A binder for this SRPBCC family protein from Actinomycetes must recognize a surface of mixed chemistry. Exposed strands present backbone hydrogen-bonding groups among acidic, basic and hydroxyl-bearing side chains, while a neighboring helix sets leucines beside a lysine and a tyrosine. Covering such a surface displaces water from polar and nonpolar groups alike.

The target sequence is: MPGQPPSVAASDKQVTEPVLEDGIEIDAPIDRVWALVKDVRRMPDWSPQVRSTRLRSGYLEIASGAQFTSLNSEAGLDWTTHGEIVRCTAERELAFRIEENWVIWSFLLERTESGGTRLTQRRETPDGISPLSKKLTETYLGGYEAFTASMRAGMRQTLENIKAEAERGGSI

The starting design, a minibinder of 79 residues, is: MSLYDRLSPSERARVREVAREGREYARENGRDPDKMVVVLESEDDELVVNWFNADPADAERFRRAGLIAVTPEDFEDDQ

Predicted starting complex, target first:
Amino acid sequence: MPGQPPSVAASDKQVTEPVLEDGIEIDAPIDRVWALVKDVRRMPDWSPQVRSTRLRSGYLEIASGAQFTSLNSEAGLDWTTHGEIVRCTAERELAFRIEENWVIWSFLLERTESGGTRLTQRRETPDGISPLSKKLTETYLGGYEAFTASMRAGMRQTLENIKAEAERGGSI
Amino acid sequence: MSLYDRLSPSERARVREVAREGREYARENGRDPDKMVVVLESEDDELVVNWFNADPADAERFRRAGLIAVTPEDFEDDQ
Repeated sequence: MPGQPPSVAASDKQVTEPVLEDGIEIDAPIDRVWALVKDVRRMPDWSPQVRSTRLRSGYLEIASGAQFTSLNSEAGLDWTTHGEIVRCTAERELAFRIEENWVIWSFLLERTESGGTRLTQRRETPDGISPLSKKLTETYLGGYEAFTASMRAGMRQTLENIKAEAERGGSI
Repeated sequence: MSLYDRLSPSERARVREVAREGREYARENGRDPDKMVVVLESEDDELVVNWFNADPADAERFRRAGLIAVTPEDFEDDQ
């Protein structure tokens, strides 16, 4: 097996979680859906736990490397997170990594044959989950299983909110 | 000497920036900016910092869970 690195064994040393993803088909052109999902400042409009999001001081535009701060709220607790856009490819993908927990969130877009958009939201932990986040989940968020169930529900709600907005606004 | 006092100058600057930003967000959202706990963990020389709009009395719960927790009083003593 020349050229095959043993990276799988190395990745098993960190606490990782299964990749989570959910998808939805949207009756709107891909450029309309992209305009909504590329702007992380719109996350409060979609995600049930995000209260506000803004670019950090010194960042003026949505692009790879741009950093942002979110204020989040869940179960009576408010906290901030810091994100960095790690991939931004027009009408294909927006991905960002959260500094506090090491999670990468992404939106993936594909045109459908009907002229609409398939939107996928993905959560992956290629660097694992930070030890800080694990301790916080145990202390404040109802434990690992409850946290995961809440997260899947939030992902679905996010997709449905984006769909509703995209189909309401039409093109361009 | 607290674990906060053992952070490097750049690490302390990171914590102060996170605290300043969190207090700003608290004010903008009608929250009490003095209800603040900054929670830290260091792994492989990487400092992970998380800001909470939480009662300073909750800092001890974080500390018993094995985390470093900083409150507004700790910043005043840093001066």

All structures here are models, and all effects on binding are computed estimates, untested by experiment. The binder lays its first helix across the target's sheet, pairs its second strand with a target strand, and meets the target's helix with side chains from its strands, its second helix and the following loop. Each candidate is made from the incumbent, the best design so far, and its replacements are kept only if it comes out ahead.

## Candidate 1: position 14

The candidate has glutamate in place of Arg14, a first-helix residue that forms a salt bridge with the target's Glu99 and lies near its Arg56. Predicted affinity is about the same, and the starting design stays. Glu14 now sits near the like charge of Glu99. Losing the repulsion from Arg56 may offset losing the bridge, or both may count for little.

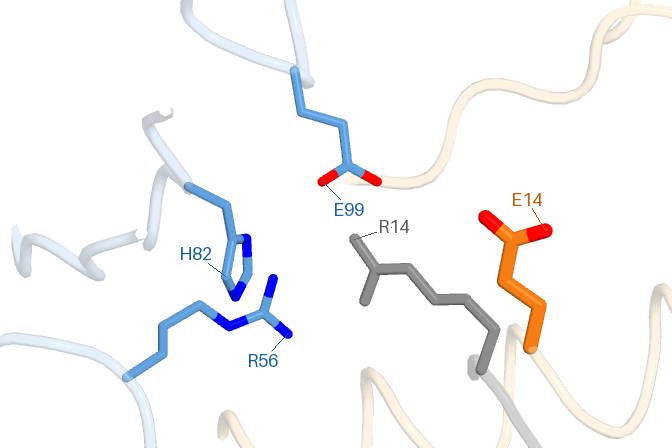
Glutamate (orange) in place of Arg14 (gray), with the target's Arg56, His82 and Glu99 (blue). Only one of the repeated predictions is pictured each time, with dashes for its possible hydrogen bonds; the text goes by what most predictions agree on, which may be fewer bonds.

## Candidate 2: position 21

Aspartate stands in place of Glu21, which reaches from the first helix to form a salt bridge with the target's Arg56 and hydrogen bonds with its Thr69 and His82. The prediction is essentially unchanged. Asp21 keeps the bond to His82 and pairs with the target's Arg54, suggesting that this basic patch can accommodate an acid of either length.

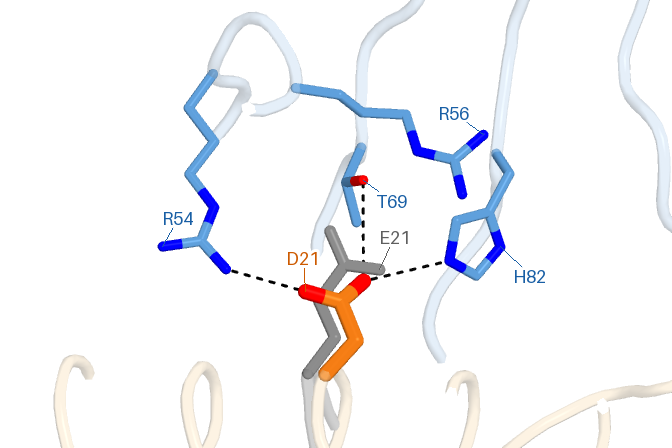
Aspartate in place of Glu21, with the target's Arg54, Arg56, Thr69 and His82.

## Candidate 3: position 66

In the loop after the second helix, isoleucine goes in place of Gly66, whose backbone hydrogen-bonds to the target's Lys135. This candidate is predicted to bind far more weakly. It cannot be placed reliably on the target, so its contacts are uncertain. Glycine allows backbone angles that branched residues resist, and the loop may depend on that freedom.

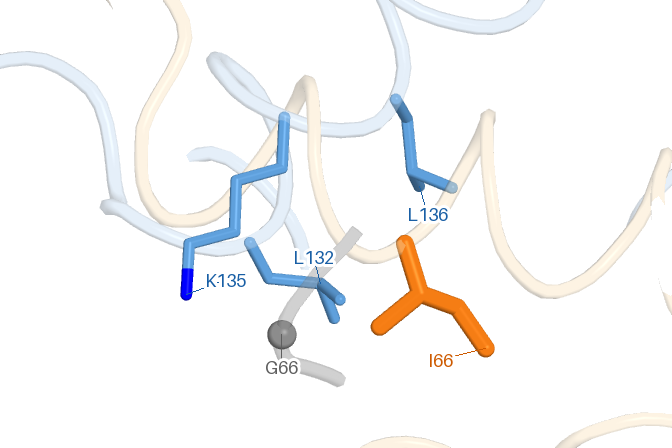
Isoleucine in place of Gly66, superimposed on the earlier design's pose, with the target's Leu132, Lys135 and Leu136.

## Candidate 4: position 51

The second strand receives alanine in place of Trp51, which rests against the target's Thr80 and shares a backbone hydrogen bond with it. The replacement is predicted to impair binding. Ala51 preserves the backbone bond but loses the side-chain contact, so strand pairing probably supplies only part of this position's contribution.

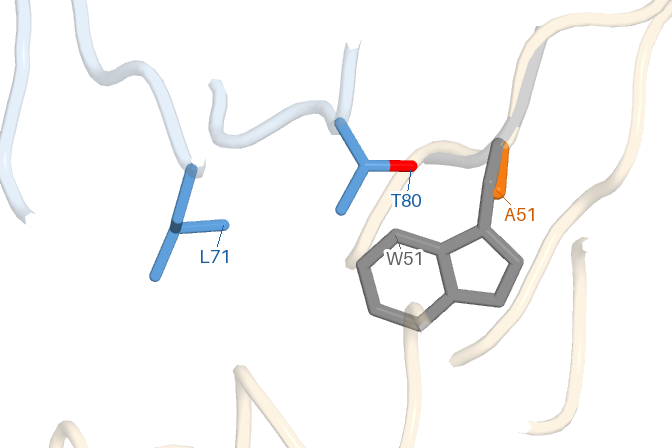
Alanine in place of Trp51, with the target's Leu71 and Thr80.

## Candidate 5: position 25

Phenylalanine in place of Tyr25 removes a hydroxyl from the first helix. The tyrosine lies over the target's Arg54, Thr69, Ser70 and Leu71, hydrogen-bonding to Arg54 and to the backbone of Thr69. The candidate is predicted to bind more tightly and becomes the incumbent.

Phe25 gives up the hydrogen bonds, keeps the packing and also reaches the target's Ser52 and Thr53. A hydroxyl must shed water to enter an interface, and here its bonds may not repay that cost. Without it, the ring may also settle more closely onto the sheet.

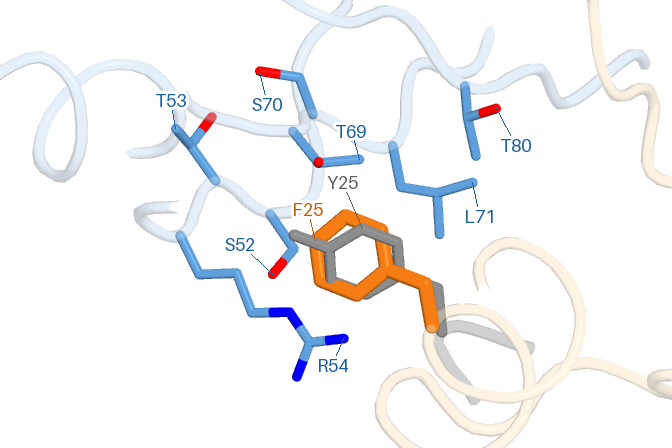
Phenylalanine in place of Tyr25, with the target's Ser52, Thr53, Arg54, Thr69, Ser70 and Leu71.

## Candidate 6: position 40

The first strand takes alanine in place of Leu40, which only grazes the target's Leu132. Predicted affinity is lower. Ala40 remains just as marginal a contact, but the binder's Asn50 no longer rests on Leu132. The leucine may therefore act indirectly, supporting the fold that positions other residues.

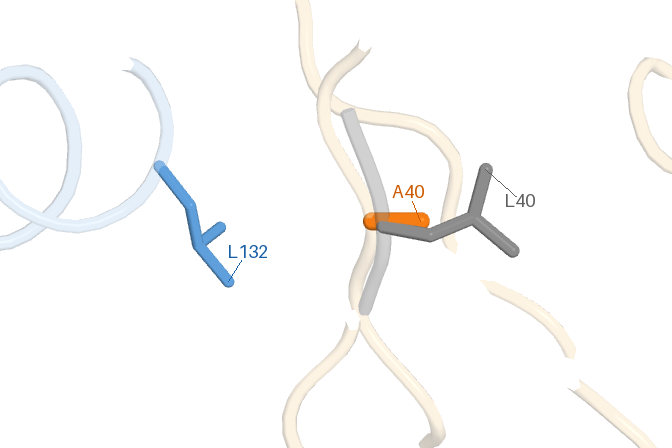
Alanine in place of Leu40, with the target's Leu132.

## Candidate 7: position 62

Here asparagine is in place of Phe62, whose ring projects from the second helix onto the target's Leu136 and Tyr140. The candidate comes out far behind in the prediction. Asn62 hydrogen-bonds to Tyr140, but the ring's packing is gone, and the binder's Val48 and Asn50 lose contacts too. A small amide seems a poor substitute for a broad nonpolar face.

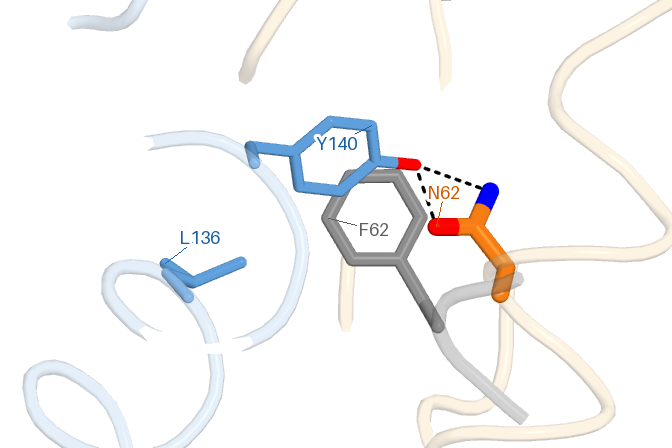
Asparagine in place of Phe62, with the target's Leu136 and Tyr140.

## Candidate 8: position 51

Threonine goes in place of Trp51, the strand residue that meets the target's Thr80 through both backbone and side chain. This is predicted to diminish binding greatly. As with alanine, only the backbone bond survives, and here the binder's Asn50 also parts from the target's Leu132. Threonine generally suits strands, so the shared deficit is probably the missing indole surface.

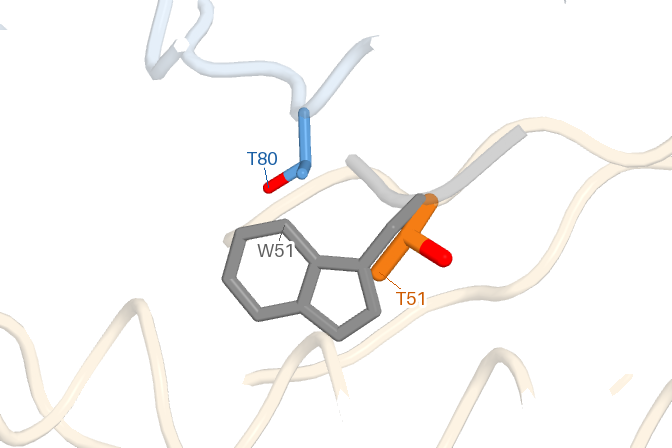
Threonine in place of Trp51, with the target's Thr80.

## Candidate 9: positions 61 and 62

The second helix carries serine in place of Arg61 and isoleucine in place of Phe62. The arginine brushes the target's Thr139 and Tyr140, while the phenylalanine covers its Leu136 and Tyr140. The candidate is predicted to bind more weakly. Neither new residue keeps a consistent contact, and the binder's Gly66 loses its bond to the target's Lys135. Nonpolar character alone may be insufficient at position 62, although the two effects cannot be separated.

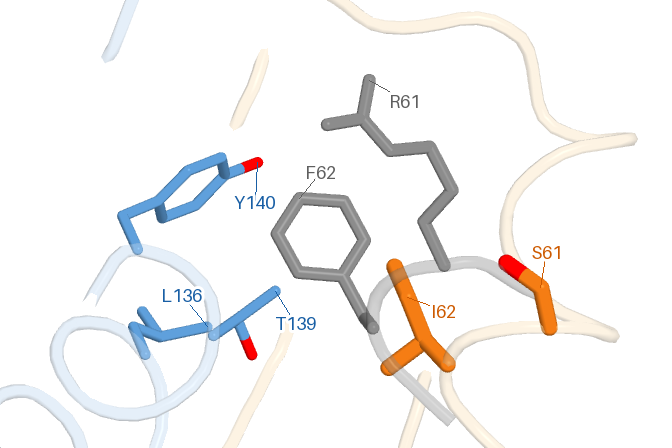
Serine in place of Arg61 and isoleucine in place of Phe62, with the target's Leu136, Thr139 and Tyr140.

## Candidate 10: position 43

Lysine in place of Glu43 reverses a charge on the first strand. In the incumbent, the glutamate touches the target's Pro131 and forms a salt bridge with its Lys13. The two designs come out about level in the prediction. Lys43 retains only the proline contact, which suggests that the bridge is worth little, as is common for ion pairs exposed to water.

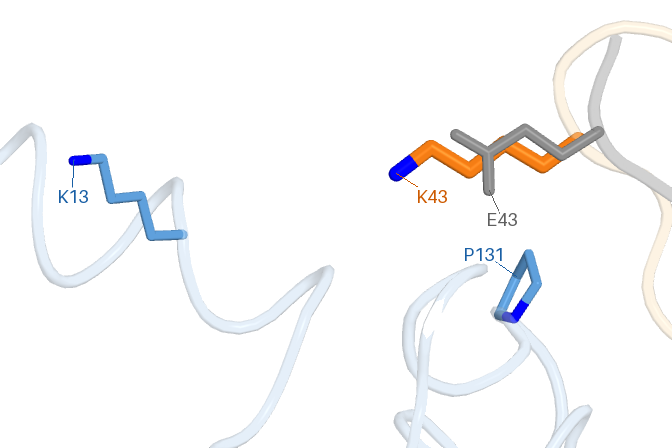
Lysine in place of Glu43, with the target's Lys13 and Pro131.

## Candidate 11: position 66

The loop receives tryptophan in place of Gly66, the backbone partner of the target's Lys135. Predicted affinity is far lower. Trp66 leans on Lys135 without the hydrogen bond, and the binder shifts: its Met36 meets the target's Leu71, Asp78 and Trp79, while its Glu21 and Glu41 lose contacts. Together with the isoleucine result, this implies that the loop cannot take a bulky side chain here and keep its fit.

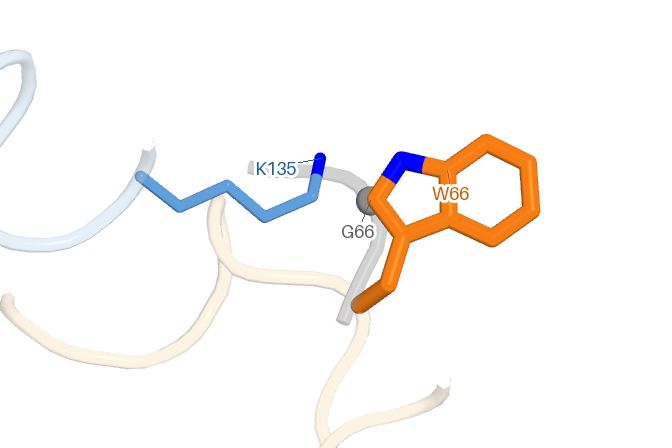
Tryptophan in place of Gly66, with the target's Lys135.

## Candidate 12: positions 41 and 61

This candidate combines tryptophan in place of Glu41 with proline in place of Arg61. The first-strand glutamate lies against the target's Pro131, Leu132 and Lys135, pairing with the lysine's charge, and the arginine skims the target's Thr139 and Tyr140. Predicted binding hardly changes. Trp41 still covers Pro131 and Leu132, Pro61 has no lasting contact, and both the salt bridge and the bond from the binder's Gly66 to Lys135 disappear. The contacts do not explain why these losses are tolerated.

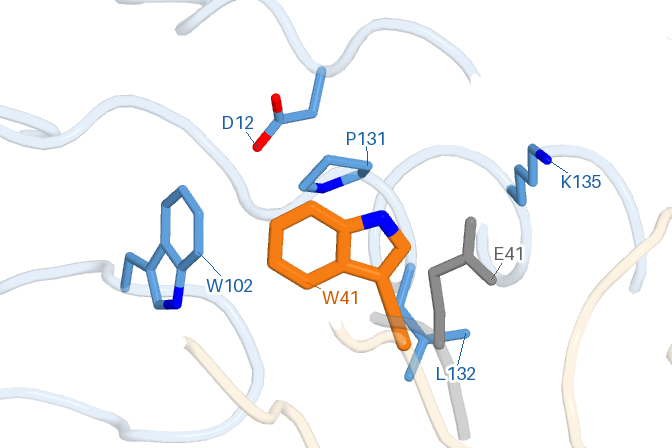
Tryptophan in place of Glu41, with the target's Trp102, Pro131, Leu132 and Lys135.

## Candidate 13: positions 21 and 28

The first helix has lysine in place of Glu21 and proline in place of Glu28. These acids pair with the target's Arg56 and Arg54, respectively, and Glu21 also bonds to its Thr69 and His82. The combination is predicted to impair binding severely. Lys21 brings positive charge near Arg56, and Pro28 scarcely reaches Arg54. Repulsion, lost salt bridges and proline's disturbance of the helix could all contribute.

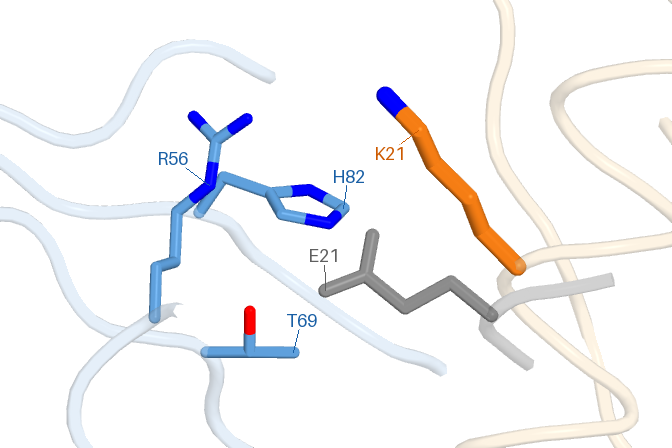
Lysine in place of Glu21, with the target's Arg56, Thr69 and His82.

## Candidate 14: position 29

At the end of the first helix, leucine stands in place of Asn29, which touches the target's Leu71. The candidate comes out behind in the prediction. Leu29 meets the same partner, while the binder's Phe25 loses contact with the target's Ser70. The leucine may disturb the ring's seating, but other contacts are gained, leaving the cause unclear.

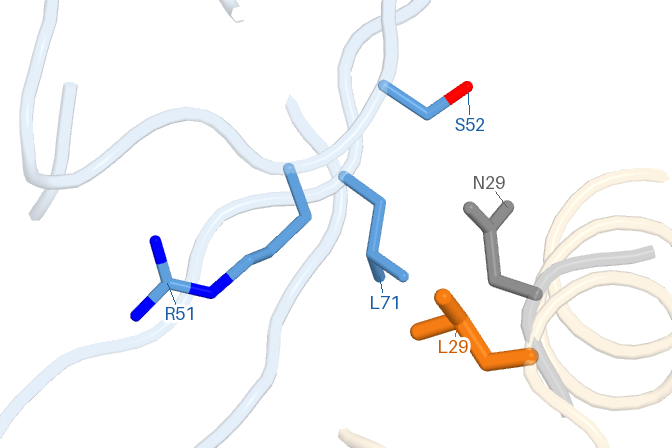
Leucine in place of Asn29, with the target's Arg51, Ser52 and Leu71.

## Candidate 15: positions 31 and 58

Leucine in place of Arg31 accompanies glutamate in place of Asp58. The arginine, in the loop after the first helix, pairs with the target's Asp78 but lies near its Arg51. The aspartate, in the second helix, has no regular target partner. The pair is predicted to boost binding, and both join Phe25 in the incumbent.

Leu31 rests against Asp78, and Glu58 just reaches the target's Tyr140. Relief of repulsion from Arg51 may outweigh the lost salt bridge, and glutamate generally suits a helix better than aspartate does. Neither replacement can be credited alone.

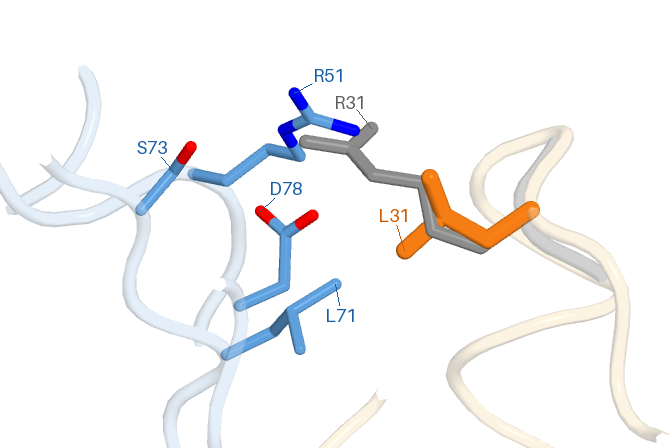
Leucine in place of Arg31, with the target's Arg51, Leu71, Ser73 and Asp78.

## Candidate 16: position 40

The new incumbent receives alanine in place of Leu40, which still makes only glancing contact with the target's Leu132. Once more the candidate is predicted to bind more weakly. The glancing contact persists, and the binder's Asn50 again loses its hold on Leu132, reinforcing the inference that Leu40 supports the interface from within the binder.

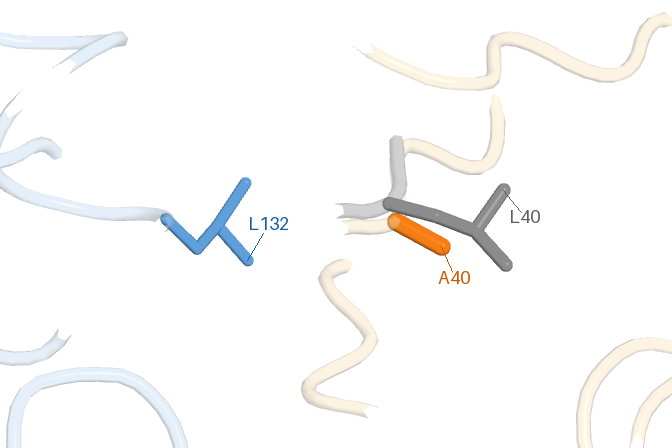
Alanine in place of Leu40, beside the target's Leu132.

## Candidate 17: position 48

The second strand takes isoleucine in place of Val48, which sits among the target's Glu100, Trp102, Ser130 and Leu132. Predicted affinity is higher, and the replacement enters the incumbent.

Ile48 touches the same residues except Ser130. Elsewhere, the binder's Trp51 gains contact with the target's Trp79, and its Glu21 loses the bridge to the target's Arg56. Isoleucine keeps valine's strand-favoring branch and adds one carbon, so it plausibly fills the space by Trp102 and Leu132 more completely.

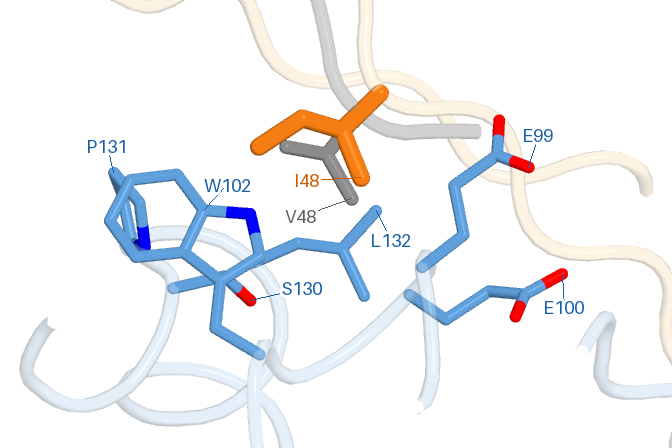
Isoleucine in place of Val48, with the target's Glu100, Trp102, Ser130 and Leu132.

## Candidate 18: position 67

Proline goes in place of Leu67, a loop residue nestled against the target's Leu132, Lys135 and Leu136. The replacement is predicted to diminish binding. Pro67 makes no persistent contact, the binder's Glu41 loses its bridge to Lys135, and its Ile48 parts from Leu132. Proline probably lacks the reach to cover this patch, and its rigid backbone may reshape the loop.

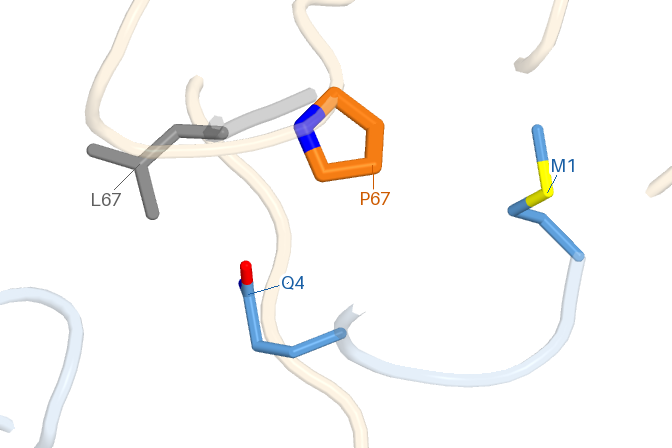
Proline in place of Leu67, with the earlier binder superimposed on the new pose and the target's Met1 and Gln4 shown.

## What the site asks of a binder

The best design is candidate 17, which carries Phe25, Leu31, Ile48 and Glu58. It is predicted to bind far more tightly than the starting design, and its interface is modeled with confidence.

Its sequence is: MSLYDRLSPSERARVREVAREGREFARENGLDPDKMVVVLESEDDELIVNWFNADPAEAERFRRAGLIAVTPEDFEDDQ

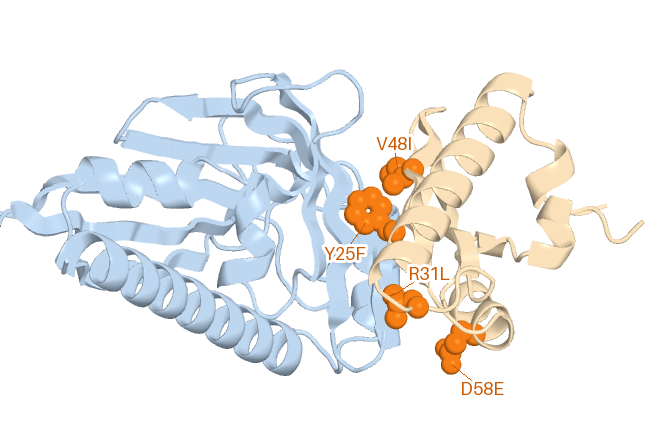
The final complex, with the target in pale blue, the binder in pale orange and the side chains that differ from the start as orange spheres.

The predictions favor well-fitted nonpolar side chains around a strand that pairs with the backbone of the target's Asp78 and Thr80. Against the target's sheet, the binder does best with phenylalanine at 25, a large aromatic at 51 and isoleucine at 48. Against the target's helix, the preference is for an aromatic ring at 62 and leucine at 67, with glycine at 66 and a supporting leucine at 40.

Charge appears more negotiable. Reversals at binder positions 14 and 43 leave predicted affinity about the same, and an uncharged leucine at 31 is favored in company with glutamate at 58. Acids at 21 and 28, facing the target's arginines, seem worth keeping, though they are only ever removed together. The predictions argue against lysine at 21 combined with proline at 28, small residues at 40 or 51, loss of the ring at 62, bulk at 66 and proline at 67. They also disfavor leucine at 29, so a nonpolar neighbor on the target is not by itself a reason to add a nonpolar side chain.